# Designing an antibody against methionine–tRNA ligase

This site on methionine–tRNA ligase mixes acidic, basic and amide side chains with a few aromatic and aliphatic ones. A binder has to cover the oily parts while compensating the polar groups for the water it displaces. The binder here is an antibody Fv, with residues numbered sequentially along each chain. All structures and binding outcomes below are computed predictions, not laboratory measurements.

Target: MKNLIAFPDFAKIDLRVGEVLTAEKLEKSEKLLRLQVDFGEEIGQRQILAGISQFYNPEDLIGRQVIAIVNLEPRKIMGLESQGMLLAAGEEEAVLLMPDKKIKTGTLIR

Starting design and first lead: VH: QVQLVQSGAEVKKPGASVKVSCKAFGYDFTDAIIHWVRQAPGQGLEWVGWIIPKVGVTNYAQKFQGRVTMTRDTSISTAYMELSRLRSDDTAVYYCARAQYFRSAFDIWGQGTMVTVSS VL: DIQMTQSPSSVSASVGDRVTIACRASESVFRFFNWYQQRPGKAPQLLIYAATSLESGVPSRFSGSGSGTDFTLTINSLQPEDFATYYCQQSHGNPKTFGGGTKLEIK

The two are predicted to dock like this:
Amino acid sequence: MKNLIAFPDFAKIDLRVGEVLTAEKLEKSEKLLRLQVDFGEEIGQRQILAGISQFYNPEDLIGRQVIAIVNLEPRKIMGLESQGMLLAAGEEEAVLLMPDKKIKTGTLIR
Amino acid sequence: QVQLVQSGAEVKKPGASVKVSCKAFGYDFTDAIIHWVRQAPGQGLEWVGWIIPKVGVTNYAQKFQGRVTMTRDTSISTAYMELSRLRSDDTAVYYCARAQYFRSAFDIWGQGTMVTVSS
Amino acid sequence: DIQMTQSPSSVSASVGDRVTIACRASESVFRFFNWYQQRPGKAPQLLIYAATSLESGVPSRFSGSGSGTDFTLTINSLQPEDFATYYCQQSHGNPKTFGGGTKLEIK
């Protein structure tokens, strides 16, 4: 178990429900999918690169809701900007976190 | 009680078109992908393409590109496959099949639609 | 396109026997790999998904193994209703592709 943290530390993390608009495999990567994800009007559309290609086909994600952190500093990966990170369970495999029920896109996770 | 029900058999002449329907029951039609697969008499299974009903995005096998169109009407939970410029080697049973987004397997299949193309 | 090579193309076996069917993908499909059963005159039915997971309602005498490129379907203690054609399928890439089929004849 990781060390205990105070609630203000958790509150710094901005987690949102997003809807995947597009998904594609990157030509030179066995692991990465390039996603365009809608997080509603406040946040807008984000590009996210996710190392889940071995566990999800692009068509499995298009039109589906996912949970992502939206306040990570952007990173460049293979010349593309990644503007958030999907939440997943697992160490060597990835199981994406998704809302239990359909909900408004951009909804805050608490 | 989950099922896919397809339209009836069709007999067509070369050069014509056919449109096969696939109606979904017992699940939210927009929560899965519809694939189309054909099987010529005495032959194996051949994938034609898929449609994502929620958004209408499609992907077709290269062999059918330019001749196949997949559509859907979400108000009646129905997918369609139209194949144009028919030839005798398009004679086959055409199946629709569901794939759920968390699995890529075709867990529910329609009963099949025989399309016969003959002069 | 990912080619699926299925063997044997046919097999004849007795009720109670154990049968194995092999399938090889031309490149890794990881665990995006499925097995289907097709009885004469019927639509295919899903048996195994994700290489090893048994579909609901499928008898436990069916099992799948493998990952990557080499996969096997095993049927333990064959029953008369297992007379059918079996297909492997990769669902990793587009187009989705099937093996050529294995016709199981029970004798």

1. Q: Does mutating heavy-chain serine 104 to leucine push predicted affinity up or down?
A: Sharply down. Ser104 hydrogen-bonds to target Asn57 and Asp60, whereas leucine is bulkier and has no hydroxyl. The mutant cannot be placed reliably on the target, so its contacts are unknown. The starting design remains the current lead.

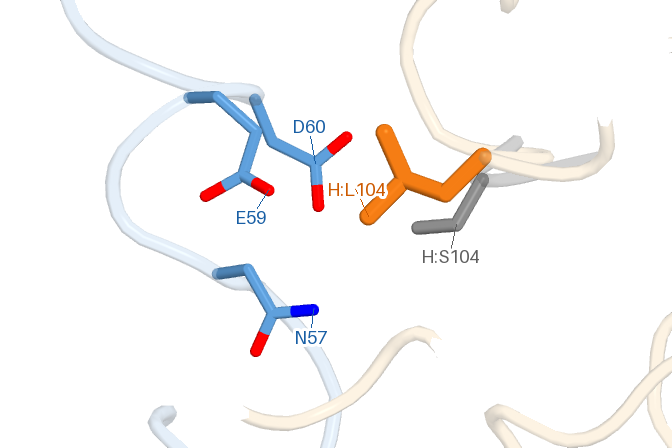
Heavy-chain serine 104 to leucine, with the old side chain gray, the new one orange, and target Asn57, Glu59 and Asp60 blue. In every panel, a dashed line is a polar contact in that particular model; only those that persist from model to model count as bonds in the text.

2. Q: Should heavy-chain isoleucine 52 to valine, together with heavy-chain tyrosine 101 to proline, be considered a gain-of-binding variant?
A: Yes, it is predicted to gain binding and becomes the current lead. Ile52 rests against target Glu59 and Ile62, which valine only grazes. Tyr101 lies against target Asp60, Arg64 and Met98, and proline keeps just Arg64. Light-chain His92 gains a hydrogen bond to target Asn57. Proline may stiffen the third heavy-chain binding loop, but neither mutation can be credited alone.

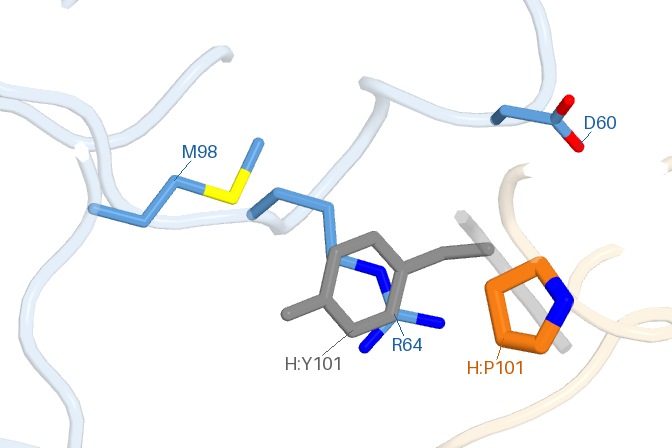
Heavy-chain tyrosine 101 to proline, with target Asp60, Arg64 and Met98.

3. Q: Does modelled binding rise after mutating light-chain histidine 92 to arginine?
A: Yes, it rises, and the mutation is kept. Both residues make a backbone hydrogen bond to target Lys25. Arginine gives up the bond to target Asn57, but lies along Lys25 and hydrogen-bonds to the side chain and backbone of target Ser53. These gains appear to outweigh both the nearby like charge and a lost contact between heavy-chain Phe102 and target Asp60.

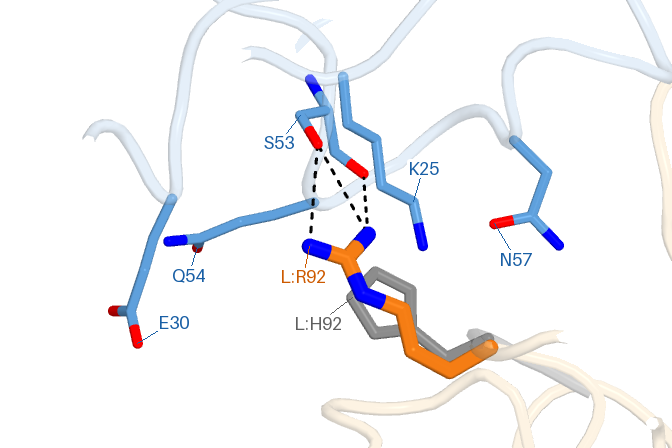
Light-chain histidine 92 to arginine, with target Lys25, Ser53 and Asn57.

4. Q: Which way does light-chain phenylalanine 30 to arginine push predicted affinity?
A: Down, so the current lead stands. Phe30, in the first light-chain loop, sits against target Glu30 and Gln54. Arginine keeps only Gln54 and forms no salt bridge with the glutamate. Light-chain Arg92 also loses both bonds to target Ser53, suggesting that the ring helps position this neighbour.

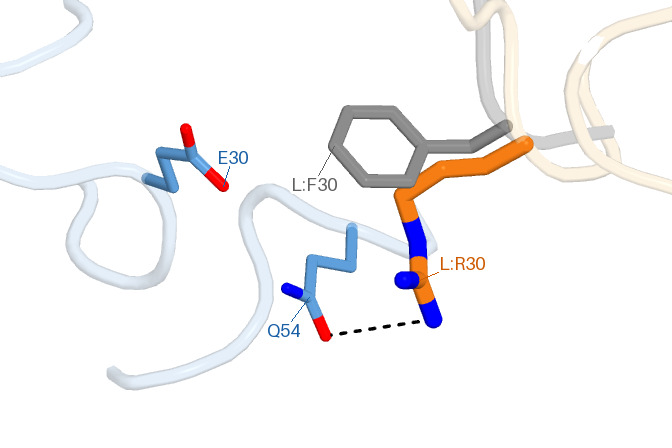
Light-chain phenylalanine 30 to arginine, with target Glu30 and Gln54.

5. Q: Is light-chain phenylalanine 30 to tyrosine a gain-of-binding mutation?
A: No, predicted binding is about the same, and phenylalanine stays. Tyrosine preserves the contact with target Gln54 and hydrogen-bonds to target Glu30. The new bond may only repay the cost of taking its partners out of water.

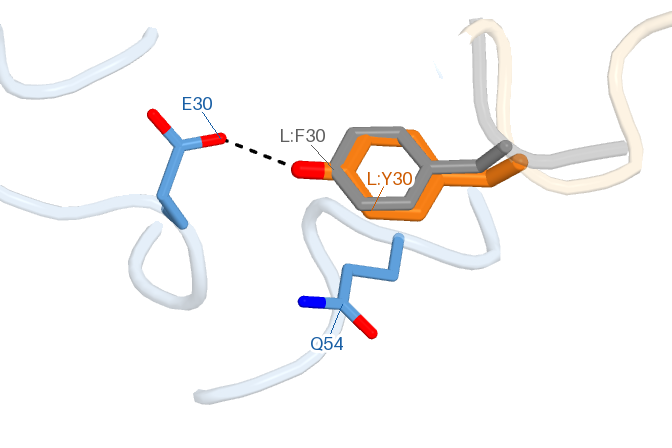
Light-chain phenylalanine 30 to tyrosine, with target Glu30 and Gln54.

6. Q: Does computed binding rise after two light-chain mutations, phenylalanine 32 to tryptophan and arginine 92 to proline?
A: No, it falls steeply, and both are discarded. Phe32 covers target Gln54, Phe55, Tyr56 and Asn57, while Arg92 engages target Lys25 and Ser53. No trustworthy arrangement emerges for the mutant complex. Tryptophan may be too large, and proline cannot supply arginine's side-chain bonds, but this round cannot apportion the loss.

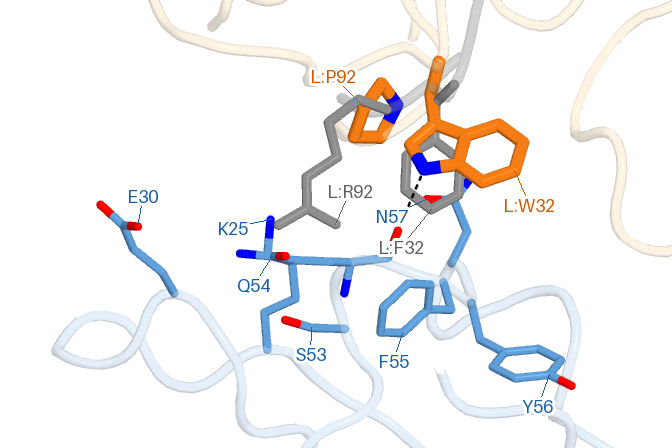
Light-chain phenylalanine 32 to tryptophan and arginine 92 to proline, with target Lys25 and Ser53 through Asn57.

7. Q: Would you expect heavy-chain valine 52 to tyrosine, with light-chain phenylalanine 32 to histidine, to move affinity up or down?
A: Far down in the prediction, so neither is kept. Tyr52 retains valine's contact with target Ile62 and adds a hydrogen bond to its backbone. His32 bonds to the backbone of target Gln54, but its packing narrows to Phe55 and Tyr56. Although hydrogen bonds appear elsewhere, heavy-chain Lys54 leaves target Gly63 and heavy-chain Val55 leaves Ile62. Either mutation, or both, could be responsible.

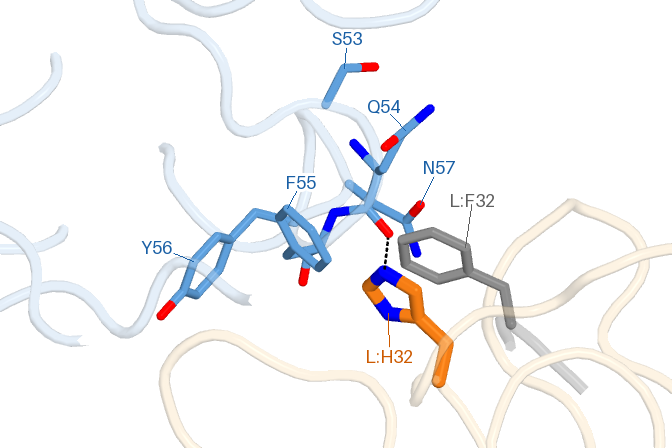
Light-chain phenylalanine 32 to histidine, with target Ser53 through Asn57.

8. Q: Should light-chain phenylalanine 32 to leucine count as a gain-of-binding variant?
A: No, it is predicted to lose binding, and Phe32 stays. Of the target stretch from Gln54 to Asn57, leucine holds only Phe55. New contacts elsewhere, including a salt bridge from light-chain Arg31 to target Glu93, do not compensate. Being oily seems insufficient here without a broad, flat ring.

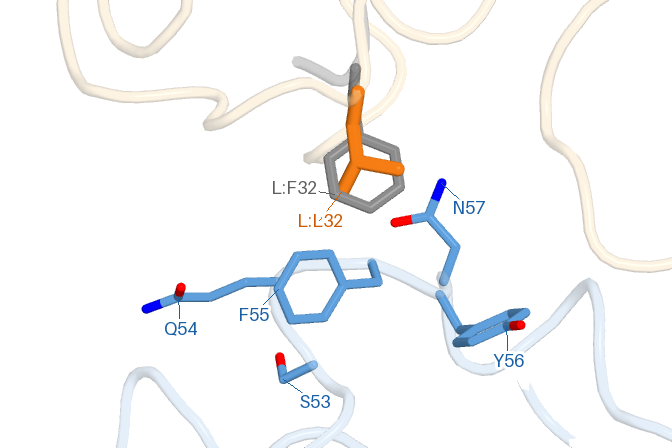
Light-chain phenylalanine 32 to leucine, with target Ser53 through Asn57.

9. Q: Can you determine whether modelled binding rises with light-chain lysine 96 to asparagine?
A: It falls, leaving the current lead unchanged. Lys96, in the third light-chain loop, forms a salt bridge with target Glu59, while the shorter, neutral asparagine finds no lasting partner. Heavy-chain contacts also shift, with Lys54 losing its salt bridge to target Glu19. The missing charge pair at Glu59 is a likely cause.

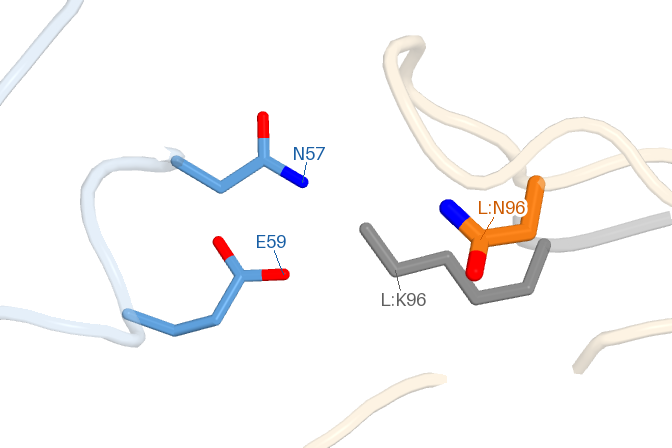
Light-chain lysine 96 to asparagine, with target Asn57 and Glu59.

10. Q: Applied to the current lead, does heavy-chain serine 104 to leucine push predicted affinity up or down?
A: Sharply down, as in round 1, so serine stays. This time the contacts can be read: the hydrogen bonds to target Asn57 and Asp60 vanish, and leucine merely brushes those residues and Phe55. This polar spot appears to suit a small, polar side chain.

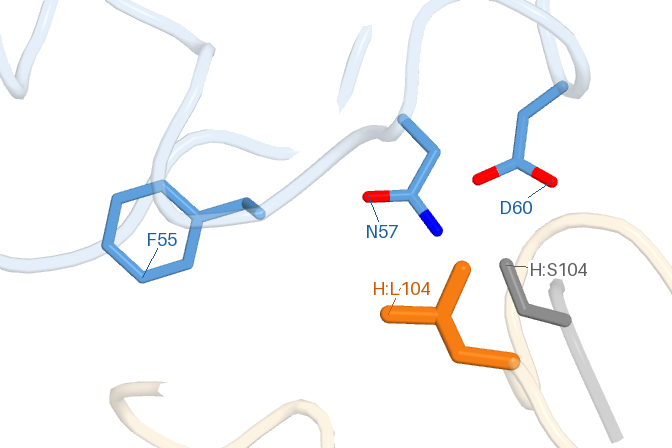
Heavy-chain serine 104 to leucine, with target Phe55, Asn57 and Asp60.

11. Q: Is light-chain arginine 92 to glutamine a gain-of-binding variant?
A: No, it loses predicted binding and is dropped. Glutamine keeps the backbone bond to target Lys25, adds another hydrogen bond to it and removes the like-charge pairing. However, both bonds to target Ser53 disappear. Together with round 3, this suggests that reaching Ser53 matters more than avoiding the repulsion.

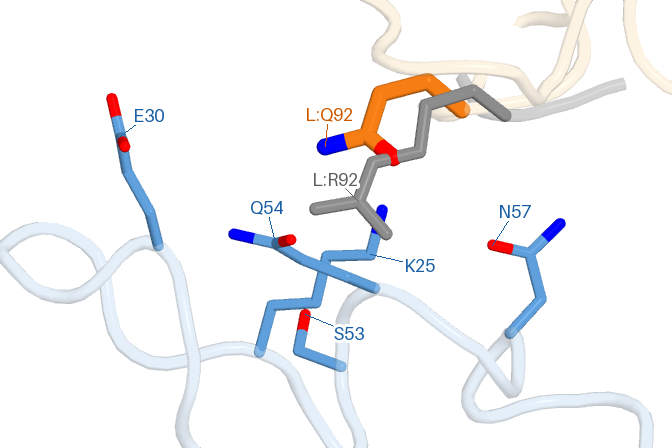
Light-chain arginine 92 to glutamine, with target Lys25, Ser53 and Asn57.

12. Q: Does computed binding rise after mutating heavy-chain phenylalanine 102 to proline?
A: Yes, it rises, and this becomes the current lead. Phe102 contacts target Tyr56, Leu61, Arg64 and Met98, while proline keeps only Tyr56. Heavy-chain Val57 and Pro101 settle against target Ile62 and Asp60, respectively. Heavy-chain Lys54 loses its salt bridge to target Glu19, Val55 its contact with target Ile62, and Ser104 its bond to target Asn57. The contacts alone do not explain the gain, though a second proline may hold the loop in a favorable shape.

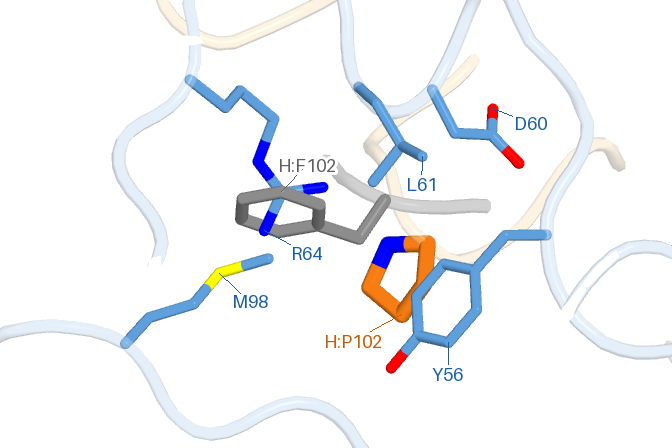
Heavy-chain phenylalanine 102 to proline, with target Tyr56, Asp60, Leu61, Arg64 and Met98.

13. Q: In your view, does light-chain arginine 31 to lysine move predicted affinity up or down?
A: Neither direction, it seems, and arginine stays. Neither side chain touches the target consistently, and the positive charge is conserved.

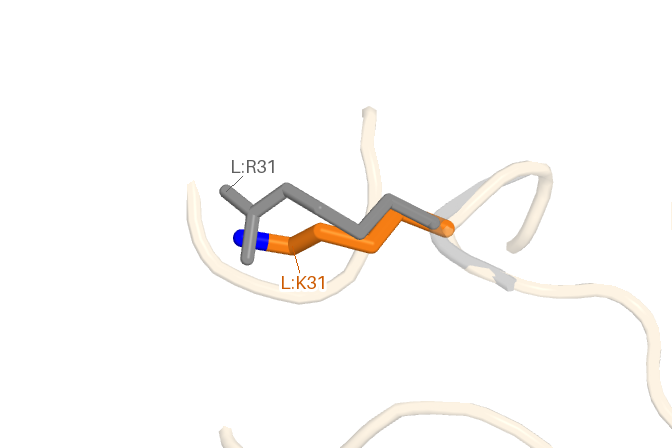
Light-chain arginine 31 to lysine, with no target residue near enough to draw.

14. Q: Should light-chain lysine 96 to leucine be considered a gain-of-binding variant?
A: No, it suffers a large predicted loss and is discarded. The salt bridge to target Glu59 disappears, and leucine makes no stable contact in its place. Both neutral replacements at this position lose, which points to the value of lysine's charge.

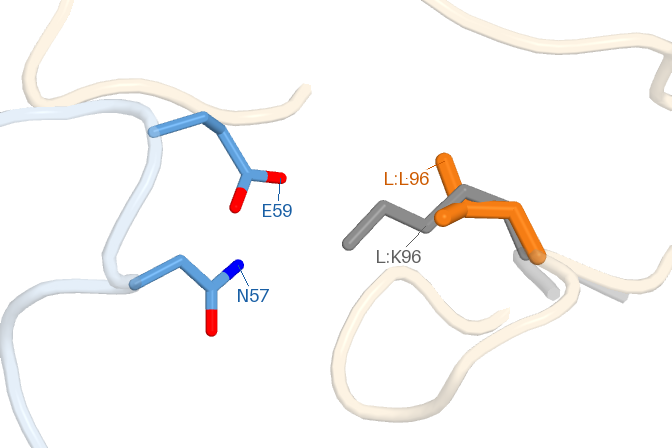
Light-chain lysine 96 to leucine, with target Asn57 and Glu59.

15. Q: Does modelled binding rise after mutating heavy-chain tryptophan 50 to arginine?
A: No, it falls, and tryptophan stays. Trp50, in the second heavy-chain loop, both presses against target Glu59 and hydrogen-bonds to it. Arginine substitutes a salt bridge, and light-chain Asn94 gains a bond to the same glutamate. With light-chain Lys96 already supplying a countercharge, another may be worth less than the ring's packing.

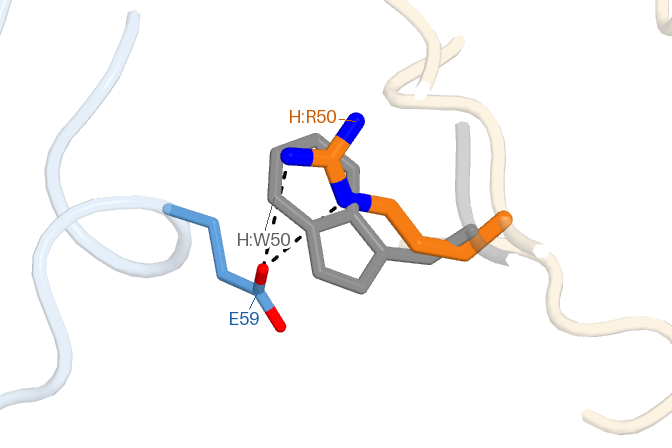
Heavy-chain tryptophan 50 to arginine, with target Glu59.

The best design is the lead from round 12, predicted to bind far better than the start. It carries heavy-chain isoleucine 52 to valine, tyrosine 101 to proline and phenylalanine 102 to proline, plus light-chain histidine 92 to arginine.

Final design: VH: QVQLVQSGAEVKKPGASVKVSCKAFGYDFTDAIIHWVRQAPGQGLEWVGWIVPKVGVTNYAQKFQGRVTMTRDTSISTAYMELSRLRSDDTAVYYCARAQPPRSAFDIWGQGTMVTVSS VL: DIQMTQSPSSVSASVGDRVTIACRASESVFRFFNWYQQRPGKAPQLLIYAATSLESGVPSRFSGSGSGTDFTLTINSLQPEDFATYYCQQSRGNPKTFGGGTKLEIK

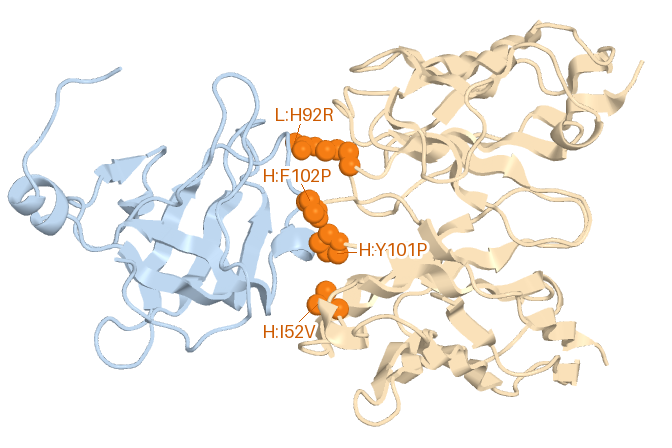
The whole final complex, with the target pale blue, the binder pale orange and the side chains that differ from the start as orange spheres.

Around target Glu59, the predictions favor a positive charge from light-chain Lys96 and a hydrogen-bonding ring from heavy-chain Trp50. Along target Ser53 to Asn57, they favor three light-chain features: phenylalanine at 32, phenylalanine or tyrosine at 30, and the long hydrogen-bond donor arginine at 92. Near target Tyr56, Asp60 and Arg64, they favor heavy-chain proline at 102 and a small serine at 104, with Pro101 supported only jointly with Val52. Heavy-chain Asp28 and Asp31 also pair with target Lys102, and heavy-chain Lys54 bonds to target Gly63, though these positions are untested.

The predictions disfavor neutralizing light-chain 96, replacing the rings at light-chain 30 or heavy-chain 50 with arginine, and placing leucine at light-chain 32 or heavy-chain 104. At this site, an extra hydrogen bond or salt bridge does not guarantee a predicted gain, especially when it costs existing packing.